# Substitutions in a nanobody against a putative aminopeptidase

The target was a putative aminopeptidase protein from Gammaproteobacteria, possibly a single domain of it.

Target sequence: MEEKTIVPDNYPELRLVCWHRDPKKPITEEQAFGIYERNWRYIDTEKLSGSEKALINRLTKQYGSGVING

Starting nanobody (VHH): QVQLQESGGGLVQAGGSLRLSCAVSGSLSSLGGVGWYRQAPGKQREFVASIRSDGGTLYRDSVKGRFTISRDNAKNTVYLQMNSLKPEDTAVYYCNAIKEYDDDEDNYDPYWGQGTQVTVSS

Computed backbone of the complex, before any changes:
Amino acid sequence: MEEKTIVPDNYPELRLVCWHRDPKKPITEEQAFGIYERNWRYIDTEKLSGSEKALINRLTKQYGSGVING
Amino acid sequence: QVQLQESGGGLVQAGGSLRLSCAVSGSLSSLGGVGWYRQAPGKQREFVASIRSDGGTLYRDSVKGRFTISRDNAKNTVYLQMNSLKPEDTAVYYCNAIKEYDDDEDNYDPYWGQGTQVTVSS
């Protein structure tokens, strides 16, 4: 089963907290979760789009212990 | 060890302009990039703009078209030109540096300056 990747440029908050990377360059789902977790304090969870909320919820289930919930 | 010093903040009327400077001690060329964040009273610190070592820039949508980030490697300084300022831009502005481009270290703390106050009156 191939590893799924995330393109940060497709997600408004992820692309900003990933600013040290090229936002068009794919990252793994595990990397995306780590970036969200480390930068959670900079993310306005009330303004997340539905698709980004869904991504965060899925990543949190798969890679987190339920620590990140929007 | 990298040290950052912000300057250029102040009081300005709505519609006005300010240029912030982030002076970087040591080796700006060895950094992955420099970014600007801001924090209004009672709110979370938020990303504003960044410039990477390869020249790539990013802007939060609310400032895009009004703010321009640039870099002067000879002076080891990053600038944030802020035009068409609005009262909602009022905040302490912090510059932030990342030591390695594309580094994904869980325990890595970026380097932060002490902040410079920007106040935009209506």
């Amino acid at each position: 089963m191939e590893e799924k990747t995330i393109v940060p440029d497709n997600y408004p908050e992820l692309r900003l907290v990933c600013w040290h990377r090229d936002p068009k360059k794919p990252i793994t789902e595990e990397q995306a979760f780590g970036i969200y977790e480390r930068n959670w304090r900079y993310i306005d969870t009330e303004k997340l789009s539905g698709s980004e909320k869904a991504l965060i919820n899925r990543l949190t289930k798969q890679y987190g212990s339920g620590v990140i919930n929007g | 060890q990298v040290q950052l010093q912000e300057s250029g903040g102040g009081l300005v009327q709505a519609g006005g302009s300010l240029r912030l400077s982030c002076a970087v001690s040591g080796s700006l060329s060895s950094l992955g990039g420099v970014g600007w964040y801001r924090q209004a009273p009672g709110k979370q610190r938020e990303f504003v703009a960044s410039i990477r070592s390869d020249g790539g820039t990013l802007y939060r949508d609310s400032v895009k078209g009004r703010f321009t980030i640039s870099r002067d490697n000879a002076k080891n300084t990053v600038y944030l030109q802020m035009n068409s300022l609005k009262p909602e831009d009022t905040a302490v502005y912090y510059c932030n540096a990342i030591k390695e481009y594309d580094d994904d270290e869980d325990n890595y703390d970026p380097y932060w300056g002490q902040g410079t106050q920007v106040t935009v009156s209506s």

The site combined hydrophobic and aromatic target residues (L16, W19, H20, Y42) with charged ones (E13, R15, R21, K25, R38), spread over helices and loops. Numbering ran sequentially along each chain, without an antibody scheme. All structures and binding changes were predictions from a model, not measurements.

## 1. G33A

G33A in CDR1 lowered predicted affinity relative to the starting design. The glycine had only grazed target W19, and with alanine the model could not place the nanobody reliably. Even a methyl group may have crowded the tryptophan or strained the loop.

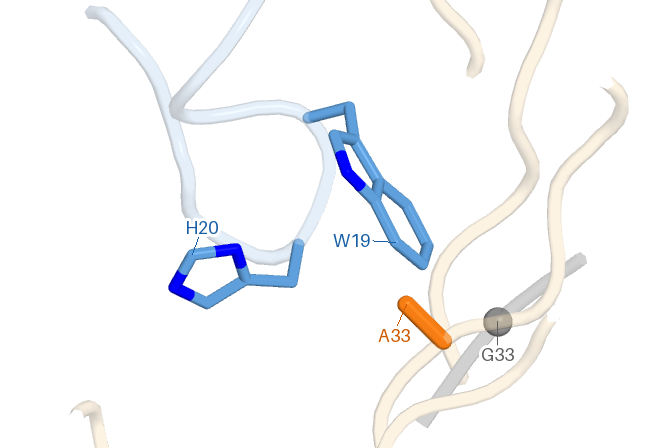
G33A beside target W19 and H20, with the old side chain gray, the new one orange and target residues blue. Throughout, dashed lines are the polar contacts of just the one model drawn; only those that persist from model to model count as bonds in the text.

## 2. V34I and R52Q

The mutant combining V34I in CDR1 with R52Q in CDR2 underperformed in silico. Binder V34 had brushed target W19, while R52 had lain against target H20, R21 and D22 and hydrogen-bonded to the R21 backbone. No dependable pose emerged. Losing the arginine was a plausible cause, but the two effects could not be separated.

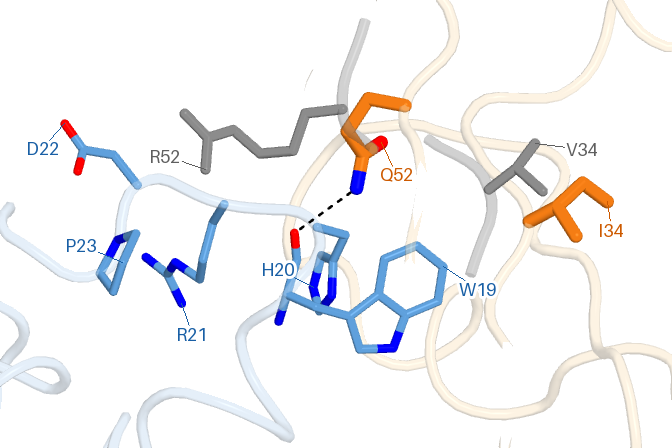
R52Q and V34I with target residues W19 through P23.

## 3. Y101N

Y101N in CDR3 left predicted affinity about the same. The tyrosine had rested against target H20 and R21, whereas asparagine made no lasting contact, suggesting that the ring contributed little. The working design kept Y101.

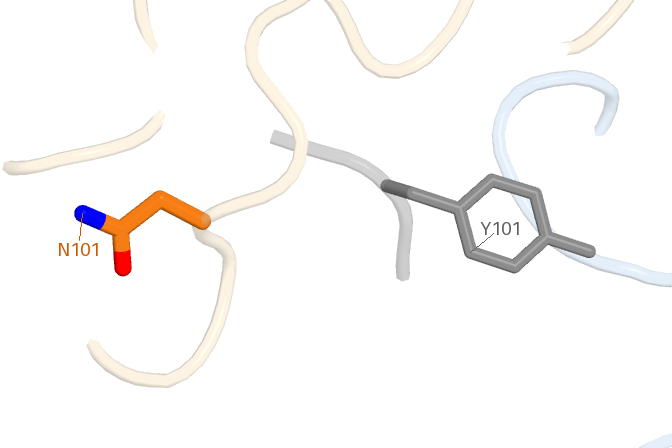
Y101N, with the old binder overlaid on the new pose.

## 4. G35I

With G35I in CDR1, the nanobody was less likely to bind, by the model. The glycine had lightly touched target W19, and the mutant's placement was uncertain. A branched side chain probably took up space that the tryptophan needed.

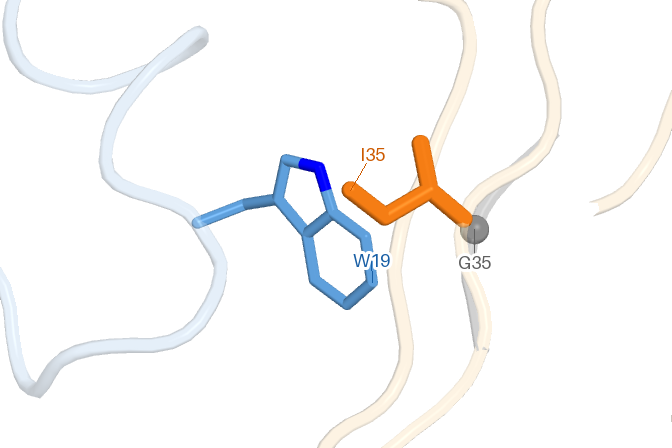
G35I near target W19, overlaid on the earlier design's pose.

## 5. E105D

Predicted affinity held steady with E105D in CDR3, which was not retained. The glutamate had no persistent partner, and the shorter aspartate only just reached target R21, apparently too little contact to matter.

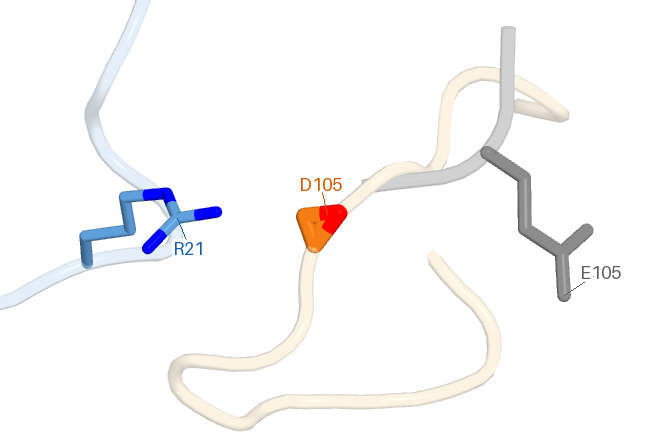
E105D near target R21, with the old binder overlaid on the new pose.

## 6. R52S

Predicted affinity fell with R52S alone. The model found no convincing pose, probably because serine was too short to reproduce the arginine's packing along target H20, R21 and D22 or its hydrogen bond to that loop's backbone.

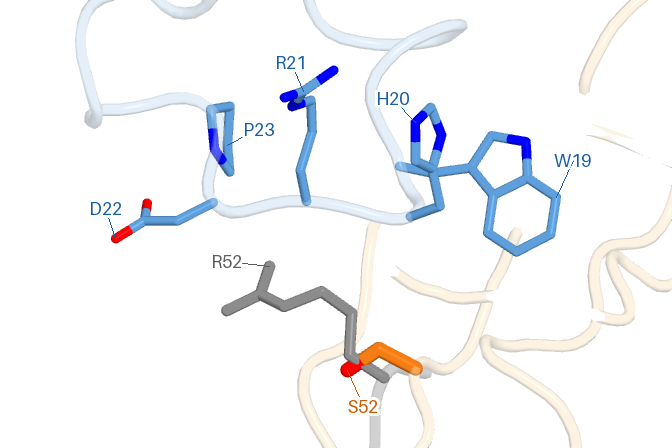
R52S with target residues W19 through P23.

## 7. G35D and I51V

Together, G35D in CDR1 and I51V in CDR2 decreased predicted affinity sharply. Both original residues had skimmed target W19, and the mutant could not be placed with confidence. A charge crowded against the tryptophan would fit the earlier G35I result, although I51V may have contributed.

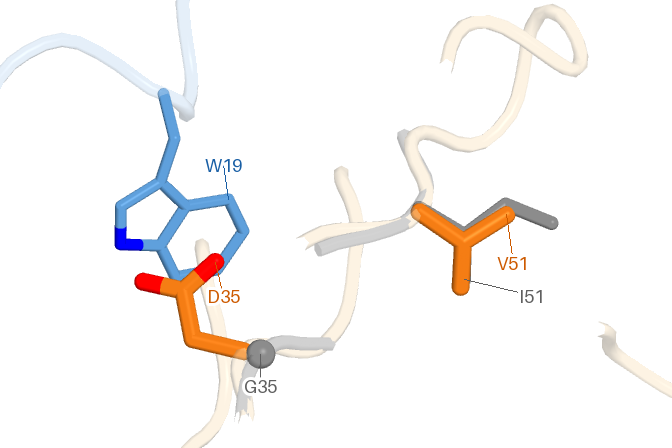
G35D and I51V near target W19, overlaid on the earlier design's pose.

## 8. I98V

I98V in CDR3 performed about as well in silico as the working design and was not kept. Valine sat against target W19 and H20 just as isoleucine had, so the extra carbon appeared dispensable.

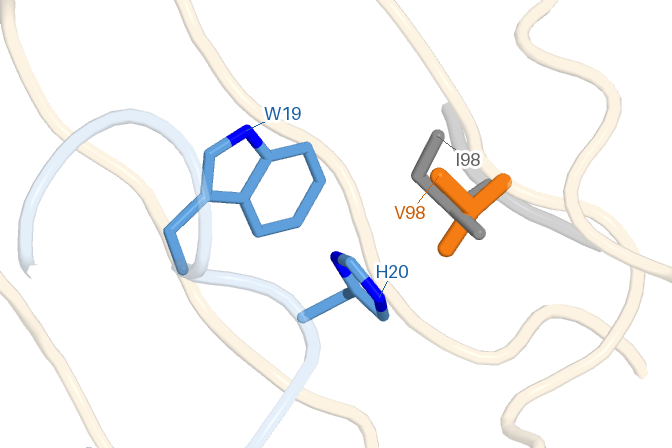
I98V beside target W19 and H20.

## 9. Y101E

Y101E made no appreciable difference to predicted affinity and was set aside. The tyrosine's contacts with target H20 and R21 disappeared, and glutamate found no stable partner despite the positive charge on R21.

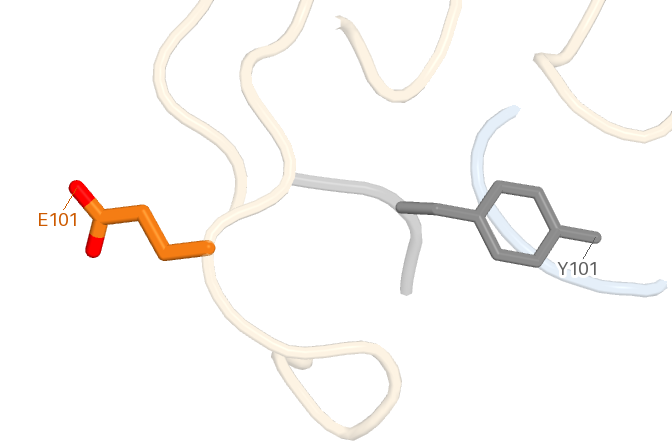
Y101E, with the old binder overlaid on the new pose.

## 10. L58I and D102S

Pairing L58I in CDR2 with D102S in CDR3 left the nanobody about as likely to bind, by the model. Isoleucine preserved the packing against target W19 and added P23, while neither residue at binder position 102 engaged the target consistently. The starting sequence remained the working design.

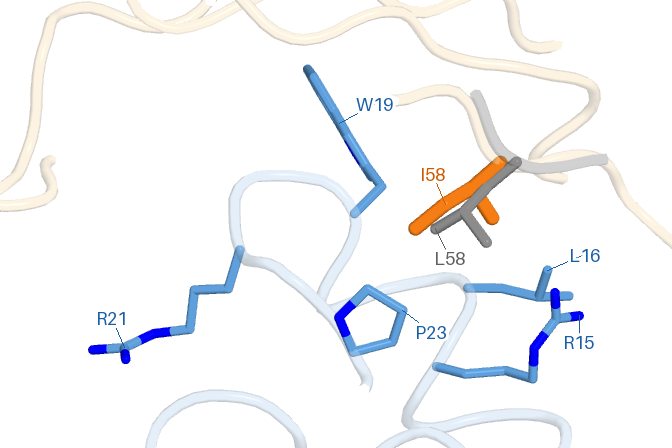
L58I among target R15, L16, W19, R21 and P23.

## 11. Y101L

Predicted affinity rose with Y101L, and this mutant became the working design. Leucine stayed against target H20 but no longer reached R21, and binder D106 lost its salt bridge to target R38. The contacts did not explain the gain. Since asparagine and glutamate had changed little, an aliphatic side chain may simply have fitted better beside H20.

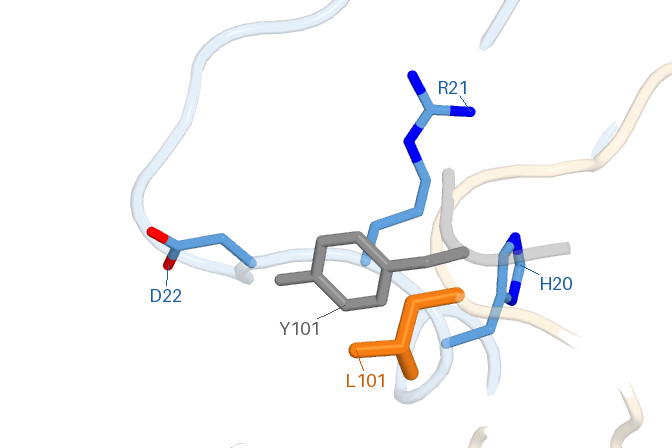
Y101L beside target H20, R21 and D22.

## 12. I98V

Repeated in the L101 background, I98V again left predicted affinity essentially unchanged. Both branched hydrophobic side chains met target W19 and H20, and the working design retained isoleucine.

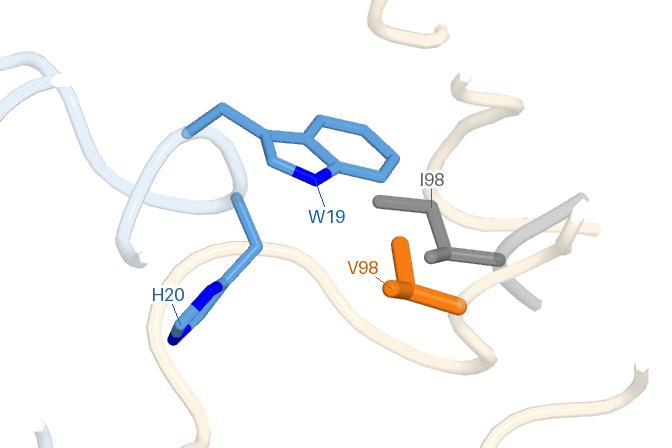
I98V with target W19 and H20.

## 13. P110D

P110D in CDR3 increased predicted affinity greatly and was carried forward. Proline had made no sustained contact, whereas aspartate formed a salt bridge with target R38. Elsewhere, binder E105 gained salt bridges to target R21 and K25 and a backbone hydrogen bond to H20, while binder D104 lost its bridge to R21. The benefit probably came both from the new charge pair and from a loop that, without proline, could settle differently against this basic surface.

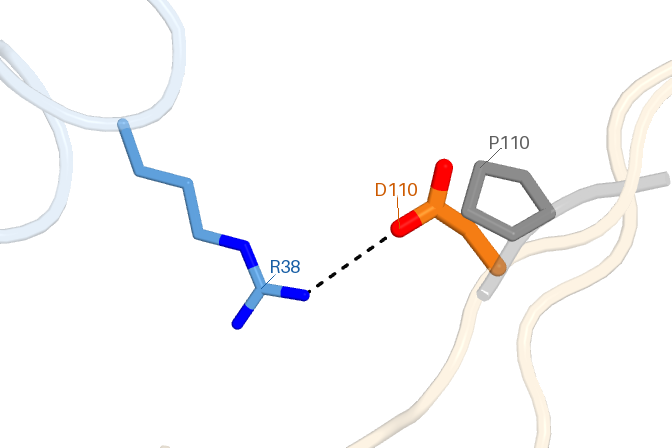
P110D beside target R38.

## 14. R52E and E105I

The R52E and E105I mutant underperformed the new working design by a wide margin in silico. At binder position 52, glutamate kept contact with target H20 but lost W19. Isoleucine at 105 traded the salt bridges to target R21 and K25 for packing against C18, R21, I27, Q31 and I35, and its backbone hydrogen bond moved from H20 to R21.

Binder E100 and D102 picked up contacts with target R21, but binder D106 lost its bonds to R21 and Q31, and binder R60 left target L16. The added hydrophobic contact apparently could not offset the losses, though neither substitution could be blamed alone.

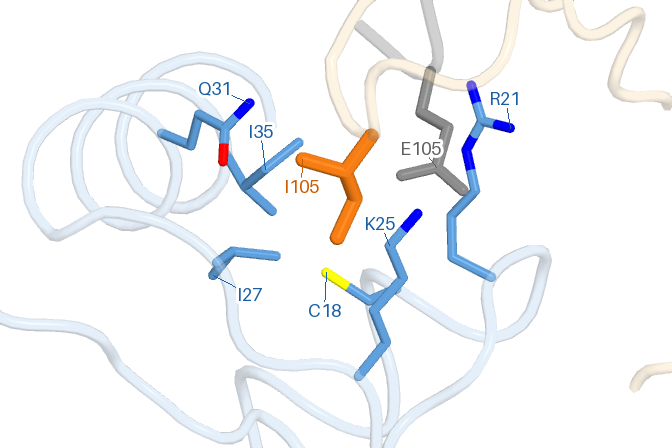
E105I among target C18, R21, K25, I27, Q31 and I35.

## 15. G32A and D103G

G32A in CDR1 with D103G in CDR3 made the nanobody more likely to bind, by the model, and both entered the working design. Alanine gained a glancing contact with target H20, while binder position 103 had no regular partner before or after. So small a contact change did not account for the outcome, and either substitution could have been responsible.

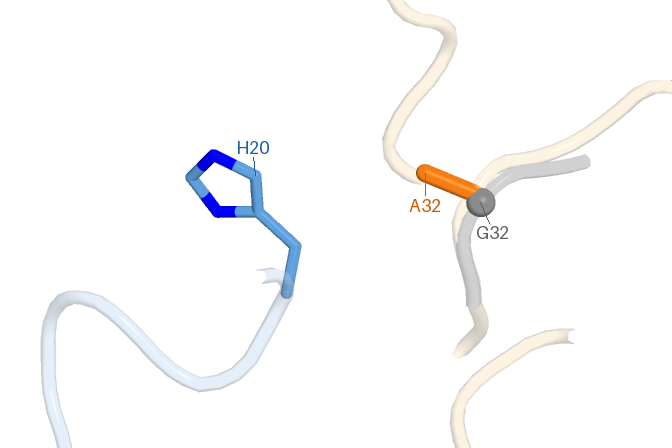
G32A near target H20.

## 16. I98W

Predicted affinity fell steeply with I98W. Isoleucine had nestled against target W19 and H20, and the mutant yielded no trustworthy complex. Given that valine had been tolerated, the indole was probably too bulky for this space.

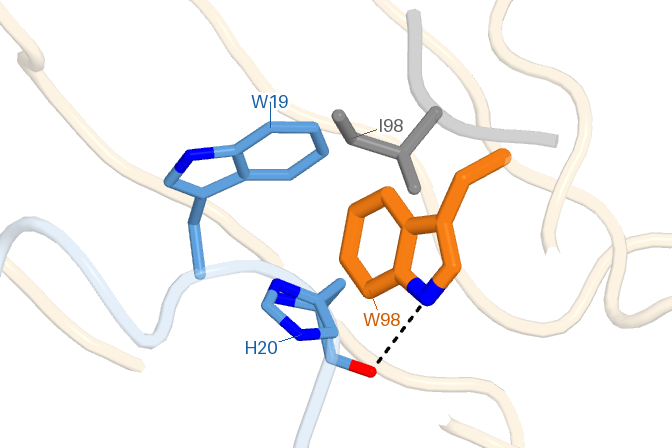
I98W beside target W19 and H20.

## 17. S50I and D110W

Combining S50I in CDR2 with D110W in CDR3 made binding far less likely, by the model. Serine had lain against target W19 and aspartate had paired with target R38, but the mutant's pose was unresolved. Crowding at W19, loss of the charge pair, or both could have been the cause.

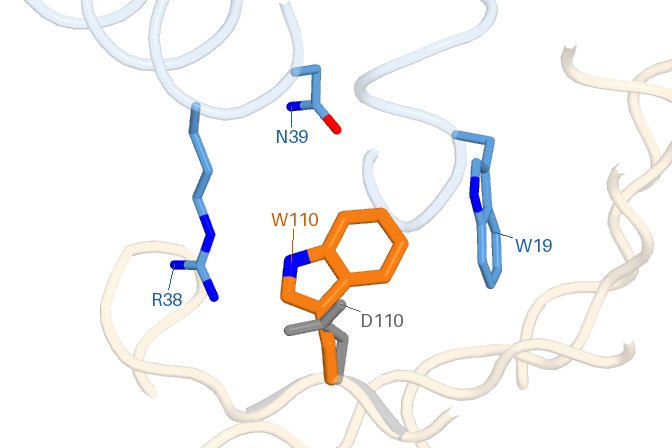
D110W with target W19, R38 and N39, overlaid on the earlier design's pose.

## 18. R52Y

R52Y brought a large decrease in predicted affinity. Arginine had contacted target H20 and R21, whereas tyrosine leaned on W19 and H20 and hydrogen-bonded to R15 and the W19 backbone. Binder E105 gained a backbone hydrogen bond to target R21, but binder D61 lost its salt bridge to target R15. As with the other replacements here, arginine's combination of reach and positive charge seemed hard to match.

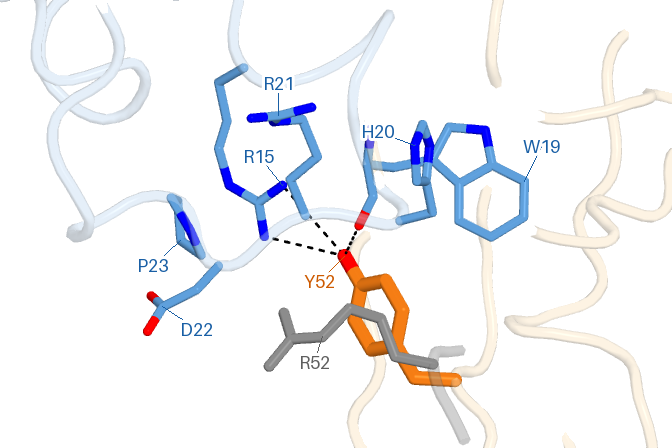
R52Y with target R15 and residues W19 through P23.

## 19. Y108V

Y108V in CDR3 underperformed in silico and was not kept. Tyrosine had pressed against target H20 and R38 and held R38 through backbone and side-chain hydrogen bonds. Valine retained only the H20 contact, and binder D110 lost its salt bridge to R38. The tyrosine may therefore have positioned that arginine for the aspartate.

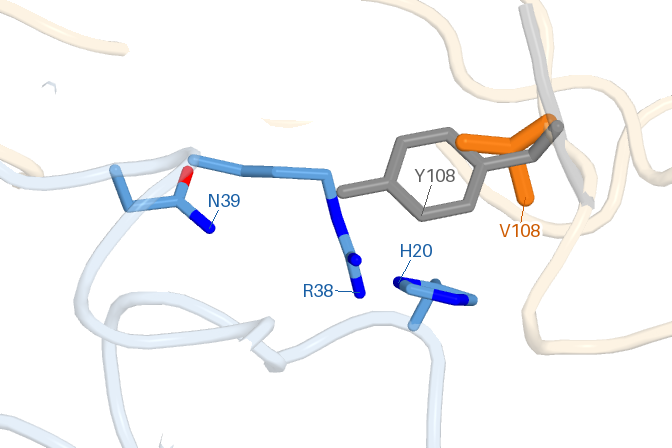
Y108V beside target H20, R38 and N39.

## The final design

The best design overall carried G32A, Y101L, D103G and P110D. Its predicted affinity was far above that of the start, and its interface was modelled with confidence.

Final sequence: QVQLQESGGGLVQAGGSLRLSCAVSGSLSSLAGVGWYRQAPGKQREFVASIRSDGGTLYRDSVKGRFTISRDNAKNTVYLQMNSLKPEDTAVYYCNAIKELDGDEDNYDDYWGQGTQVTVSS

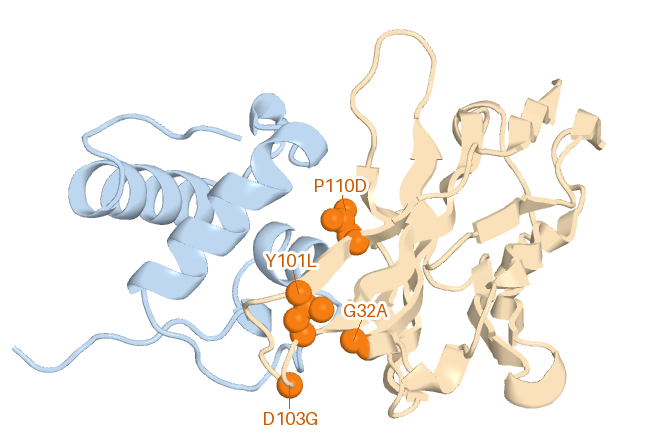
The final complex, with the target pale blue, the binder pale orange and side chains that differ from the start as orange spheres.

## What the predictions favored

The predictions favored a close fit around target W19 and H20. Binder Y37 hydrogen-bonded to W19, with F47, S50, L58 and I98 packed around it. Isoleucine or valine suited position 98, leucine did best at 101, and glycine at 33 and 35 and arginine at 52 outperformed every mutant that replaced them.

They also favored well-placed acidic CDR3 residues facing the target's basic side chains: E105 with target R21 and K25, D106 with R21, and D110 with R38, supported by tyrosine at 108. The framework completed the interface, although its residues were never varied. Binder R60 and D61 paired with target E13 and R15, binder Y37, R45 and W112 met target Y42, and binder Q44 bonded to the target backbone at R41 and I43.

The changes to avoid, by the model, were added bulk or charge close to target W19, replacement of binder R52, and hydrophobic substitutions that cost CDR3 its salt bridges.